Nanobody variants against a YokE-like PH domain-containing protein

The target was a YokE-like PH domain-containing protein from Ureibacillus.

Target sequence, possibly a single domain of the protein: MSLIAQHPYIKTERKVTRFEQFEIEHERIIYLYTDKVVTQYREFPIMDVMDFSYREIANQGGILYLHTLQGVYPYVVKSSPEAFITSYRAYFK

Starting nanobody (VHH), numbered sequentially along the chain: EVQLVESGGGLVQTGDSLRLSCAASGSISDVRFMAWFRQAPGKQRELVARVFKSGLILYADFAKVRFTISRDTAKQTVYLQMSSLRPEDTAVYYCAVGTSRGLYWGQGTQVTVSS

Backbone model:
């Protein structure tokens, strides 16, 4: 088991009171290992990981998509994950 | 526009061997891997084996010893050699091709292993 790459993503928590709603951003990291992908709440065996893709939405940021057998998981990123995706594709080529 | 056609399924007995084939038709660019999946009655579809463009192969634990994936790049064909078949291998076996645009699926071929 070896770490290949990592990239920061944003987890947004919405807080609701009777008078207002707040959003709090937490920085988390997605890790790519030789045998799995690890996020805050999930581990994906590499056997289940089909690909990653990226949709740029704003300057320097967007959505990183993890494509798995169970579905597609979105991760909001504030910087381009192209290096992360390149590392995945170079290792699993 | 891409079509995958599986063949080689059938009814066999415990202990038999069977070779599945999957041919890709149409224009396929940017192929990253070819794979076999299976789905037994009442269960979720699961990966059996995946072969990447480079020749790297990944097997599910249940397949490591008894199954062999291979490909013929010139014919855009992937094979699954299954040995020492058991009744629990009974499933519909699906071919898949992974590309930069997504995952394409075949129609499936039934494999039934009687005791």
């Amino acid at each position: 088991m070896s770490l290949i790459a990592q990239h920061p993503y944003i987890k947004t928590e919405r807080k609701v009171t009777r008078f207002e709603q707040f959003e709090i951003e937490h920085e988390r990291i997605i890790y790519l290992y030789t045998d799995k992908v690890v996020t805050q709440y999930r581990e994906f065996p590499i056997m289940d990981v089909m690909d990653f893709s990226y949709r740029e939405i704003a300057n320097q940021g967007g959505i990183l998509y993890l494509h798995t057998l169970q579905g597609v998981y979105p991760y909001v990123v504030k910087s381009s994950p192209e290096a992360f995706i390149t590392s995945y594709r170079a290792y699993f080529k | 526009e891409v079509q995958l056609v599986e063949s080689g399924g059938g009814l066999v007995q415990t202990g038999d061997s069977l070779r599945l084939s999957c041919a890709a038709s149409g224009s396929i660019s940017d192929v990253r891997f070819m794979a076999w999946f299976r789905q037994a009655p009442g269960k979720q579809r699961e990966l059996v084996a995946r072969v990447f463009k480079s020749g790297l192969i990944l097997y599910a634990d249940f397949a490591k010893v008894r199954f062999t994936i291979s490909r013929d790049t010139a014919k855009q064909t992937v094979y699954l050699q299954m040995s020492s078949l058991r009744p629990e291998d009974t499933a519909v076996y699906y071919c898949a091709v992974g590309t930069s645009r997504g995952l394409y699926w075949g129609q499936g071929t039934q494999v039934t292993v009687s005791s």

All structures and changes in binding described here were predicted by computation, and none was measured.

1. F33L, in CDR1 of the binder, scored below the starting design. F33 had only grazed target M50, and with leucine in its place the complex could not be modelled reliably. So light a contact did not explain the loss. The aromatic ring may instead have supported the binder's own surface, including its neighbor R32, in a way that a smaller aliphatic side chain could not. The starting design remained the running best.

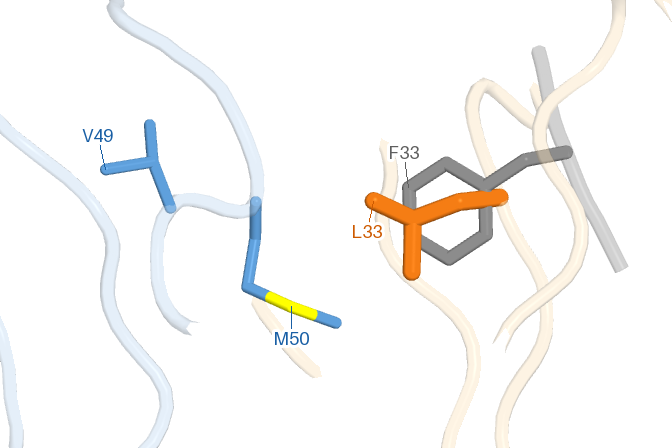
F33L near target V49 and M50, with the old side chain in gray, the new one in orange and the target's residues in blue. In every panel, a dashed line is a polar contact in that particular model; the discussion ignores those that don't recur across predictions.

2. L56F, in CDR2, was expected to hurt binding. Binder L56 had rested against the ring of target F92, while the variant had no dependable placement on the target. Phenylalanine kept the hydrophobic character and could in principle have stacked with F92, but it is larger and flatter than leucine. The likely reading was that shape mattered here as well as hydrophobicity. The change was dropped.

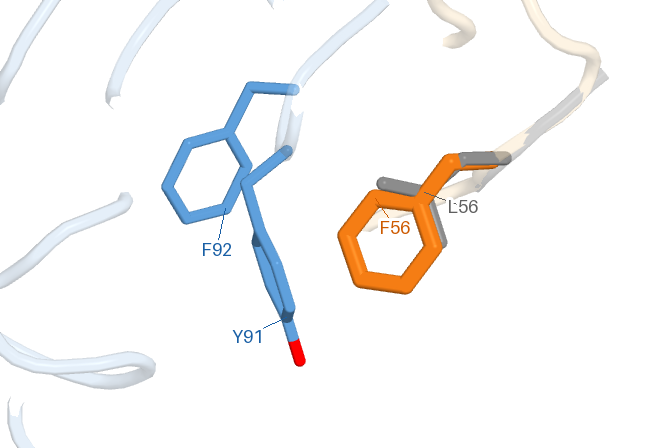
L56F beside target Y91 and F92, with the variant laid onto the earlier design's pose.

3. F33K was expected to be a much weaker binder than the running best, which was still the starting design. The faint contact between binder F33 and target M50 gave way to an uncertain model of the complex. Lysine removed the ring, as leucine had, and also put a positive charge directly after binder R32. The larger penalty suggested that this position preferred a nonpolar side chain, although the contacts alone could not establish why. F33 was kept.

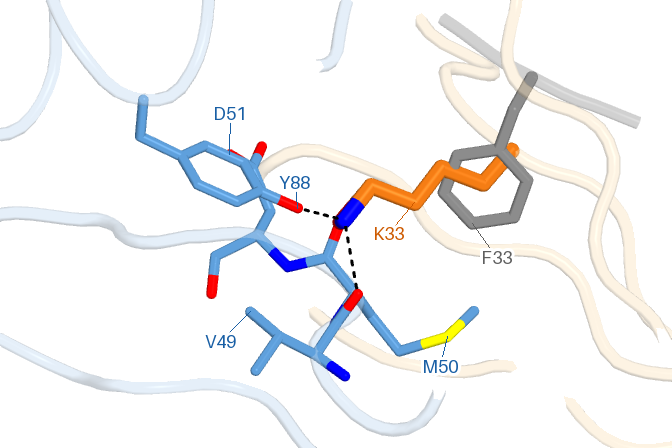
F33K with target V49, M50, D51 and Y88.

4. R32E, in CDR1, scored below the running best. Binder R32 had formed a salt bridge with target D51 and hydrogen bonds to the backbone of target M50 and F92, while sitting close to the like charge of target R89. With glutamate, no trustworthy binding arrangement emerged. An acid might have suited R89, but it would face the negative charge of D51 and could not donate hydrogen bonds to backbone carbonyls. Those costs probably outweighed any relief from repulsion, and R32 stayed.

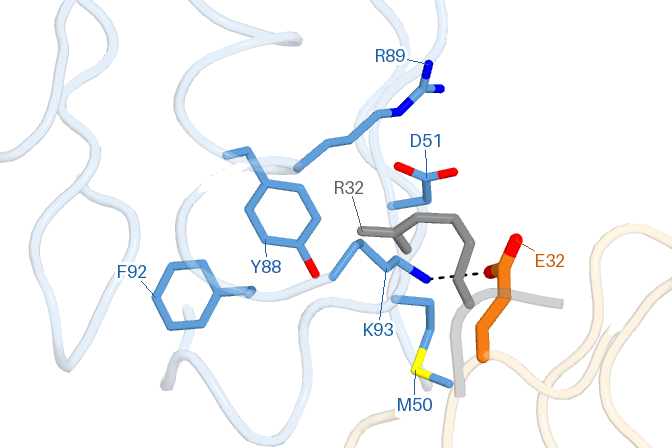
R32E among target M50, D51, Y88, R89, F92 and K93.

5. L58Y, in CDR2, was expected to hurt binding severely. Binder L58 had lain against M47, a helix residue of the target, and the tyrosine variant could not be placed with any certainty. Methionine often pairs well with aromatic rings, so a mismatch in chemistry seemed unlikely. More plausibly, the long, rigid ring was too bulky for the space beside M47. The variant was set aside.

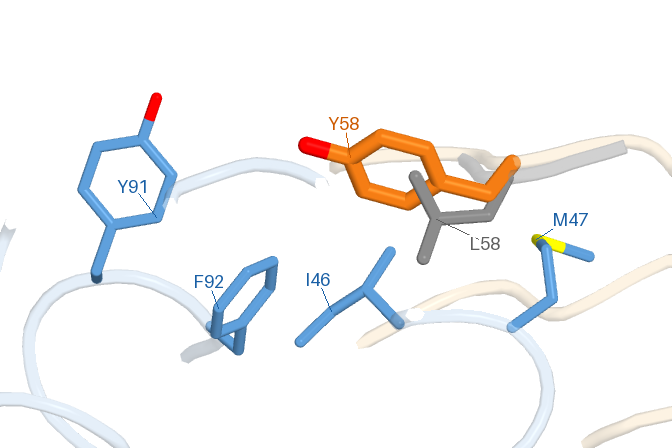
L58Y near target I46, M47, Y91 and F92, with the variant laid onto the earlier design's pose.

6. R50V, also in CDR2, was expected to be a weaker binder than the running best. Binder R50 had hydrogen-bonded to the backbone of target I46 and V49 and had leaned on target M50. The valine variant gave no reliable model of binding. Valine is short and has no side-chain hydrogen-bond donor, so it presumably could not replace an arginine that reached across to the target's main chain. R50 was retained.

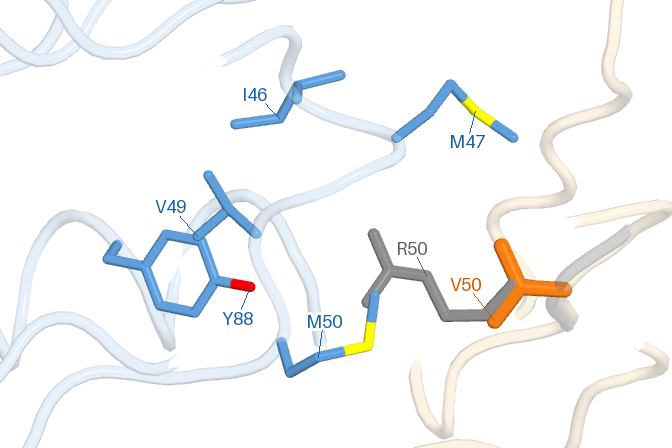
R50V with target I46, M47, V49, M50 and Y88, the variant laid onto the earlier design's pose.

7. R32M scored far below the running best. Methionine kept much of arginine's length and flexibility, but lacked the guanidinium group that had paired with target D51 and bonded to the backbone of target M50 and F92. The position of the binder on the target again became uncertain. Together with R32E, this pointed to the charged, hydrogen-bonding tip as the important part of the side chain. The contacts did not show why the neutral replacement fared worse than the acidic one. The change was not kept.

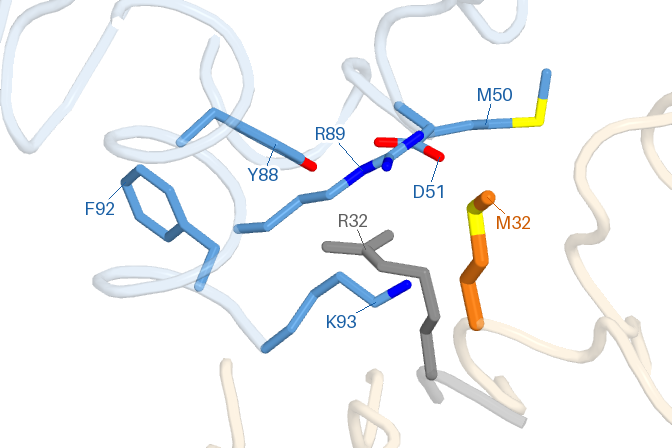
R32M in the setting of target M50, D51, Y88, R89, F92 and K93.

8. F33I was expected to hurt binding relative to the running best. The marginal contact of binder F33 with target M50 could not be compared with that of isoleucine, because the new complex was too uncertain. Both aliphatic replacements had now lost ground, and lysine had lost more. Hydrophobicity alone was apparently insufficient, which fitted a supporting role for the ring itself. The starting design was still the running best.

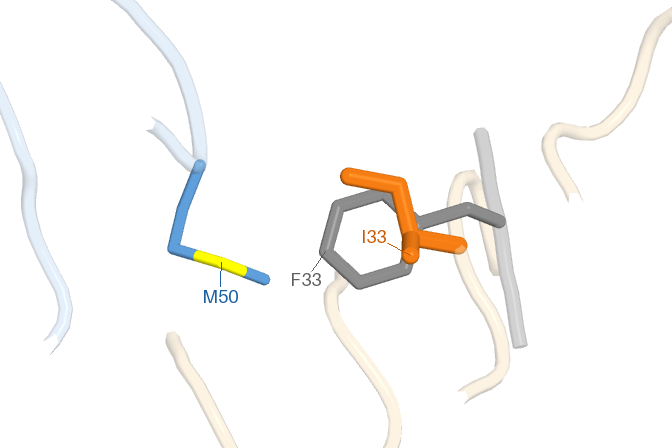
F33I next to target M50.

9. L58Q was expected to be a much stronger binder than the starting design. Binder Q58 lay against target M47 just as leucine had, so the contacts did not account for the size of the gain. Glutamine is slender and flexible, with methylene groups that can meet a methionine and an amide that can remain in water. That may have suited the site better than either branched leucine or bulky tyrosine. L58Q was carried forward, and this variant became the running best.

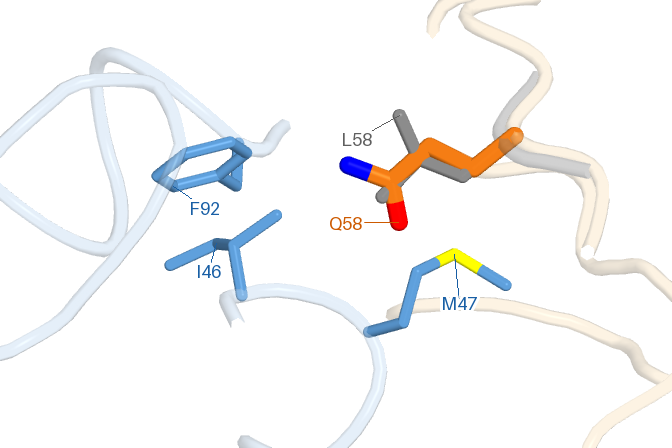
L58Q with target I46, M47 and F92.

10. L56F, now made in the design carrying Q58, scored far below the running best. Binder L56 had still been in contact with target F92, and phenylalanine once more left the complex without a credible arrangement. The change at nearby position 58 had therefore not made the ring acceptable. Losing in both backgrounds strengthened the inference that phenylalanine was the wrong shape for this contact, and L56 stayed.

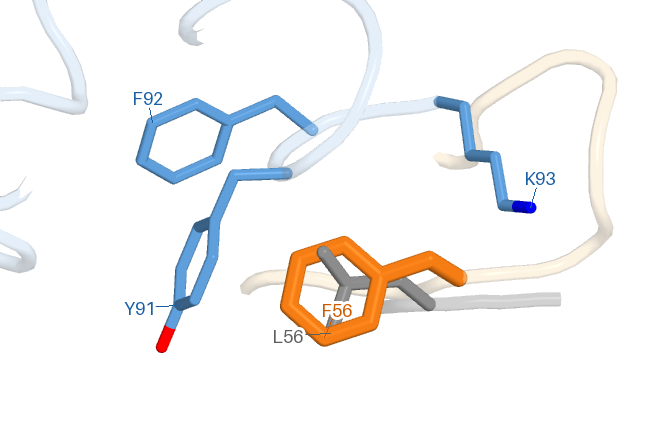
L56F alongside target Y91, F92 and K93.

11. R32L was expected to hurt binding greatly. In the running best, binder R32 had hydrogen-bonded to the backbone of target M50 and lain against target D51, still close to target R89. The leucine variant could not be positioned dependably. Like methionine, leucine removed the like-charge pairing with R89 but offered nothing polar to the aspartate or the backbone. All the replacements tried here were consistent with a need for a long, positively charged hydrogen-bond donor. R32 was kept.

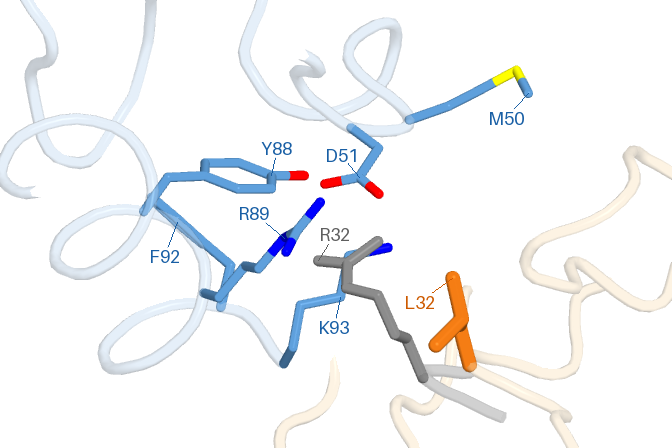
R32L surrounded by target M50, D51, Y88, R89, F92 and K93.

12. L56I was expected to be a far weaker binder than the running best. The contact between binder L56 and target F92 was replaced by an unreliable model, even though isoleucine has the same size and much the same hydrophobicity as leucine. It branches one carbon nearer the backbone, which changes both its reach and the conformations available to it. With the phenylalanine results, this suggested a close fit to leucine's particular shape. The change was discarded.

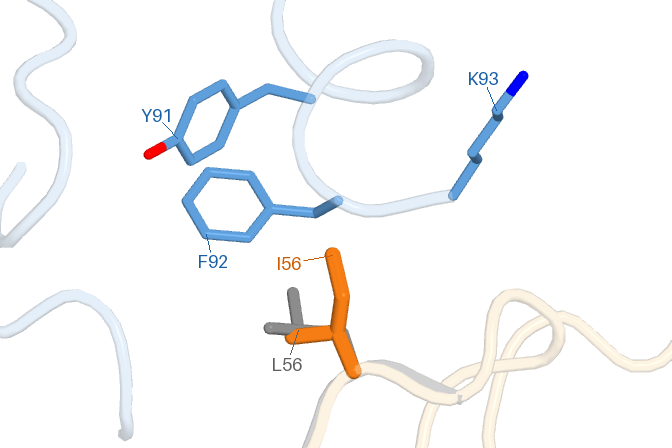
L56I by target Y91, F92 and K93.

13. G98L, in CDR3, scored above the running best. Binder G98 had made no consistent contact with the target, whereas L98 reached target D51, on a strand, and settled against it. Elsewhere, binder R32 came into contact with target R89 and lost its hydrogen bond to the backbone of target M50, and binder L103 lost its contact with M50. Leucine cannot complement an aspartate's charge, so the benefit probably came from filling empty space, and perhaps from stiffening the loop. G98L joined L58Q in the new running best.

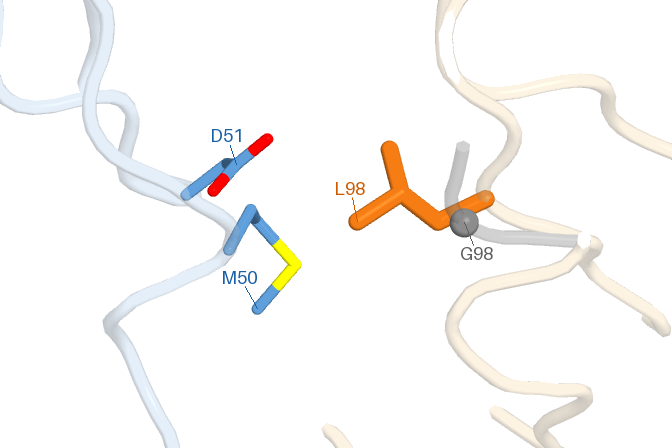
G98L with target M50 and D51.

14. Y59Q, in CDR2, scored about level with the running best. Binder Y59 had only brushed target M47, and Q59 did the same. Exchanging a large aromatic side chain for a smaller polar one thus made little predicted difference, as might be expected of a residue at the fringe of the interface. The change was not carried forward.

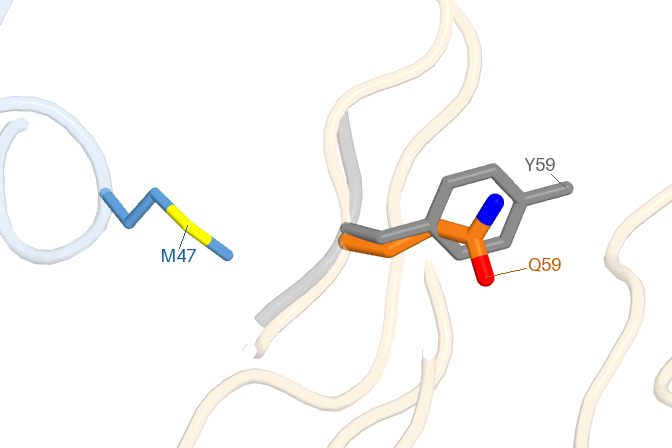
Y59Q near target M47.

15. S54G, in CDR2, was expected to help binding. Binder S54 had sat against target K93 and hydrogen-bonded to its backbone, while G54 made only glancing contact with it. In exchange, binder L56 gained a backbone-to-backbone hydrogen bond with K93. Removing the side chain may have given the loop the room or flexibility to make that main-chain pairing, which was apparently worth more than the serine's own contacts. S54G was added to L58Q and G98L in the running best.

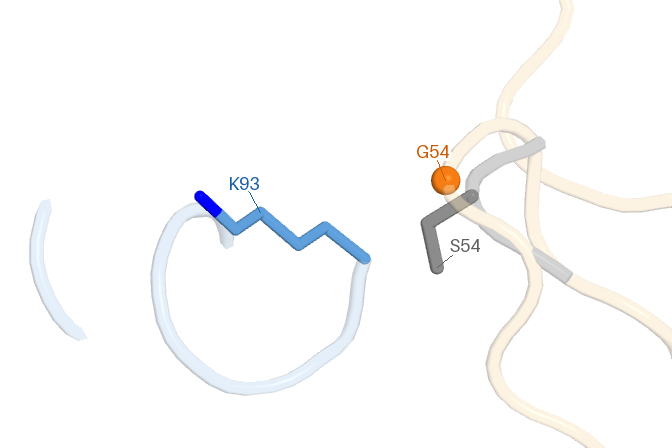
S54G beside target K93.

16. I28L, in CDR1, was expected to leave binding essentially unchanged. Neither isoleucine nor leucine made a persistent contact with the target from this binder position. The same pair of isomers had behaved very differently at position 56, presumably because that side chain had to fit against target F92 and this one had no partner. The running best kept I28.

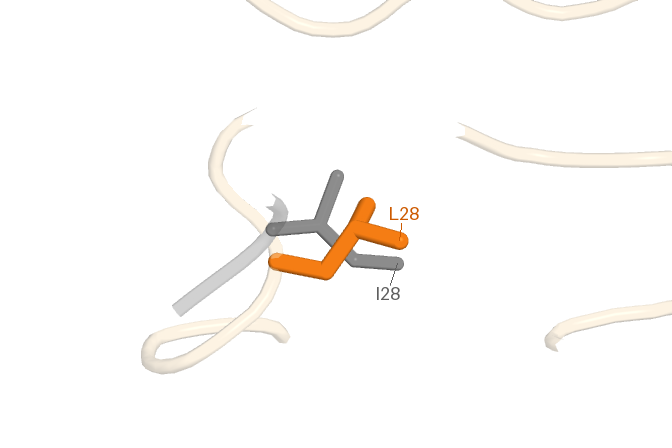
I28L, with no target residue close enough to be drawn.

17. G54D scored far below the running best. Binder G54 had lightly touched target K93, and with aspartate no convincing complex was obtained. A salt bridge to the lysine might have seemed available, but K93 ends the target sequence used here, so its terminal carboxylate could have repelled an acid. The order of glycine, then serine, then aspartate also fitted a site with little room for a side chain. G54 was retained.

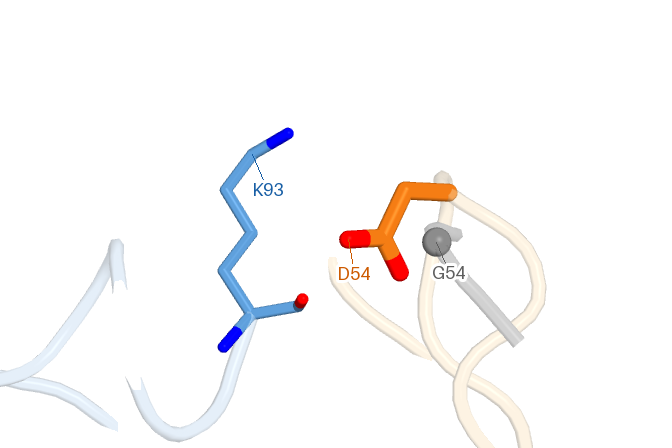
G54D next to target K93.

The best design overall was the variant from paragraph 15, carrying S54G, L58Q and G98L. It was expected to be a much stronger binder than the starting design, and its interface was predicted with confidence.

Final sequence: EVQLVESGGGLVQTGDSLRLSCAASGSISDVRFMAWFRQAPGKQRELVARVFKGGLIQYADFAKVRFTISRDTAKQTVYLQMSSLRPEDTAVYYCAVLTSRGLYWGQGTQVTVSS

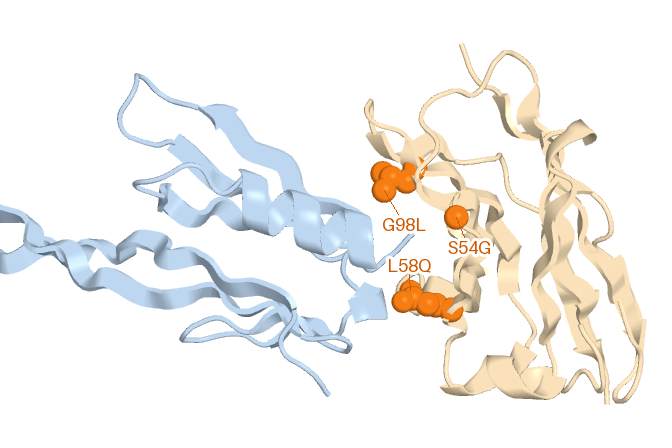
The whole final complex, with the target in pale blue, the binder in pale orange and the side chains that differ from the start as orange spheres.

Against this target, the predictions favored arginine at binder positions 32 and 50. In the final model, R32 formed a salt bridge with target D51 and a hydrogen bond to the backbone of target F92, despite lying against target R89. R50 bonded to the backbone of target I46 and V49. Nonpolar contacts accompanied these bonds, with binder L56 on target F92 and binder F52 on target F92 and K93. From the framework, binder F37 met target M50 and L69, binder L47 met target M47, and binder W105 met target L69. F52 and these framework residues were never varied, so their importance was inferred from contacts alone.

Elsewhere on the binder, the predictions favored slender, polar glutamine at 58 beside target M47, space-filling leucine at 98 beside target D51, glycine at 54 beside target K93, and the original phenylalanine at 33. Positions 28 and 59 tolerated the changes tried. The predictions argued against replacing either arginine, removing the ring at 33, putting phenylalanine or isoleucine at 56, adding tyrosine's bulk at 58, or placing aspartate at 54.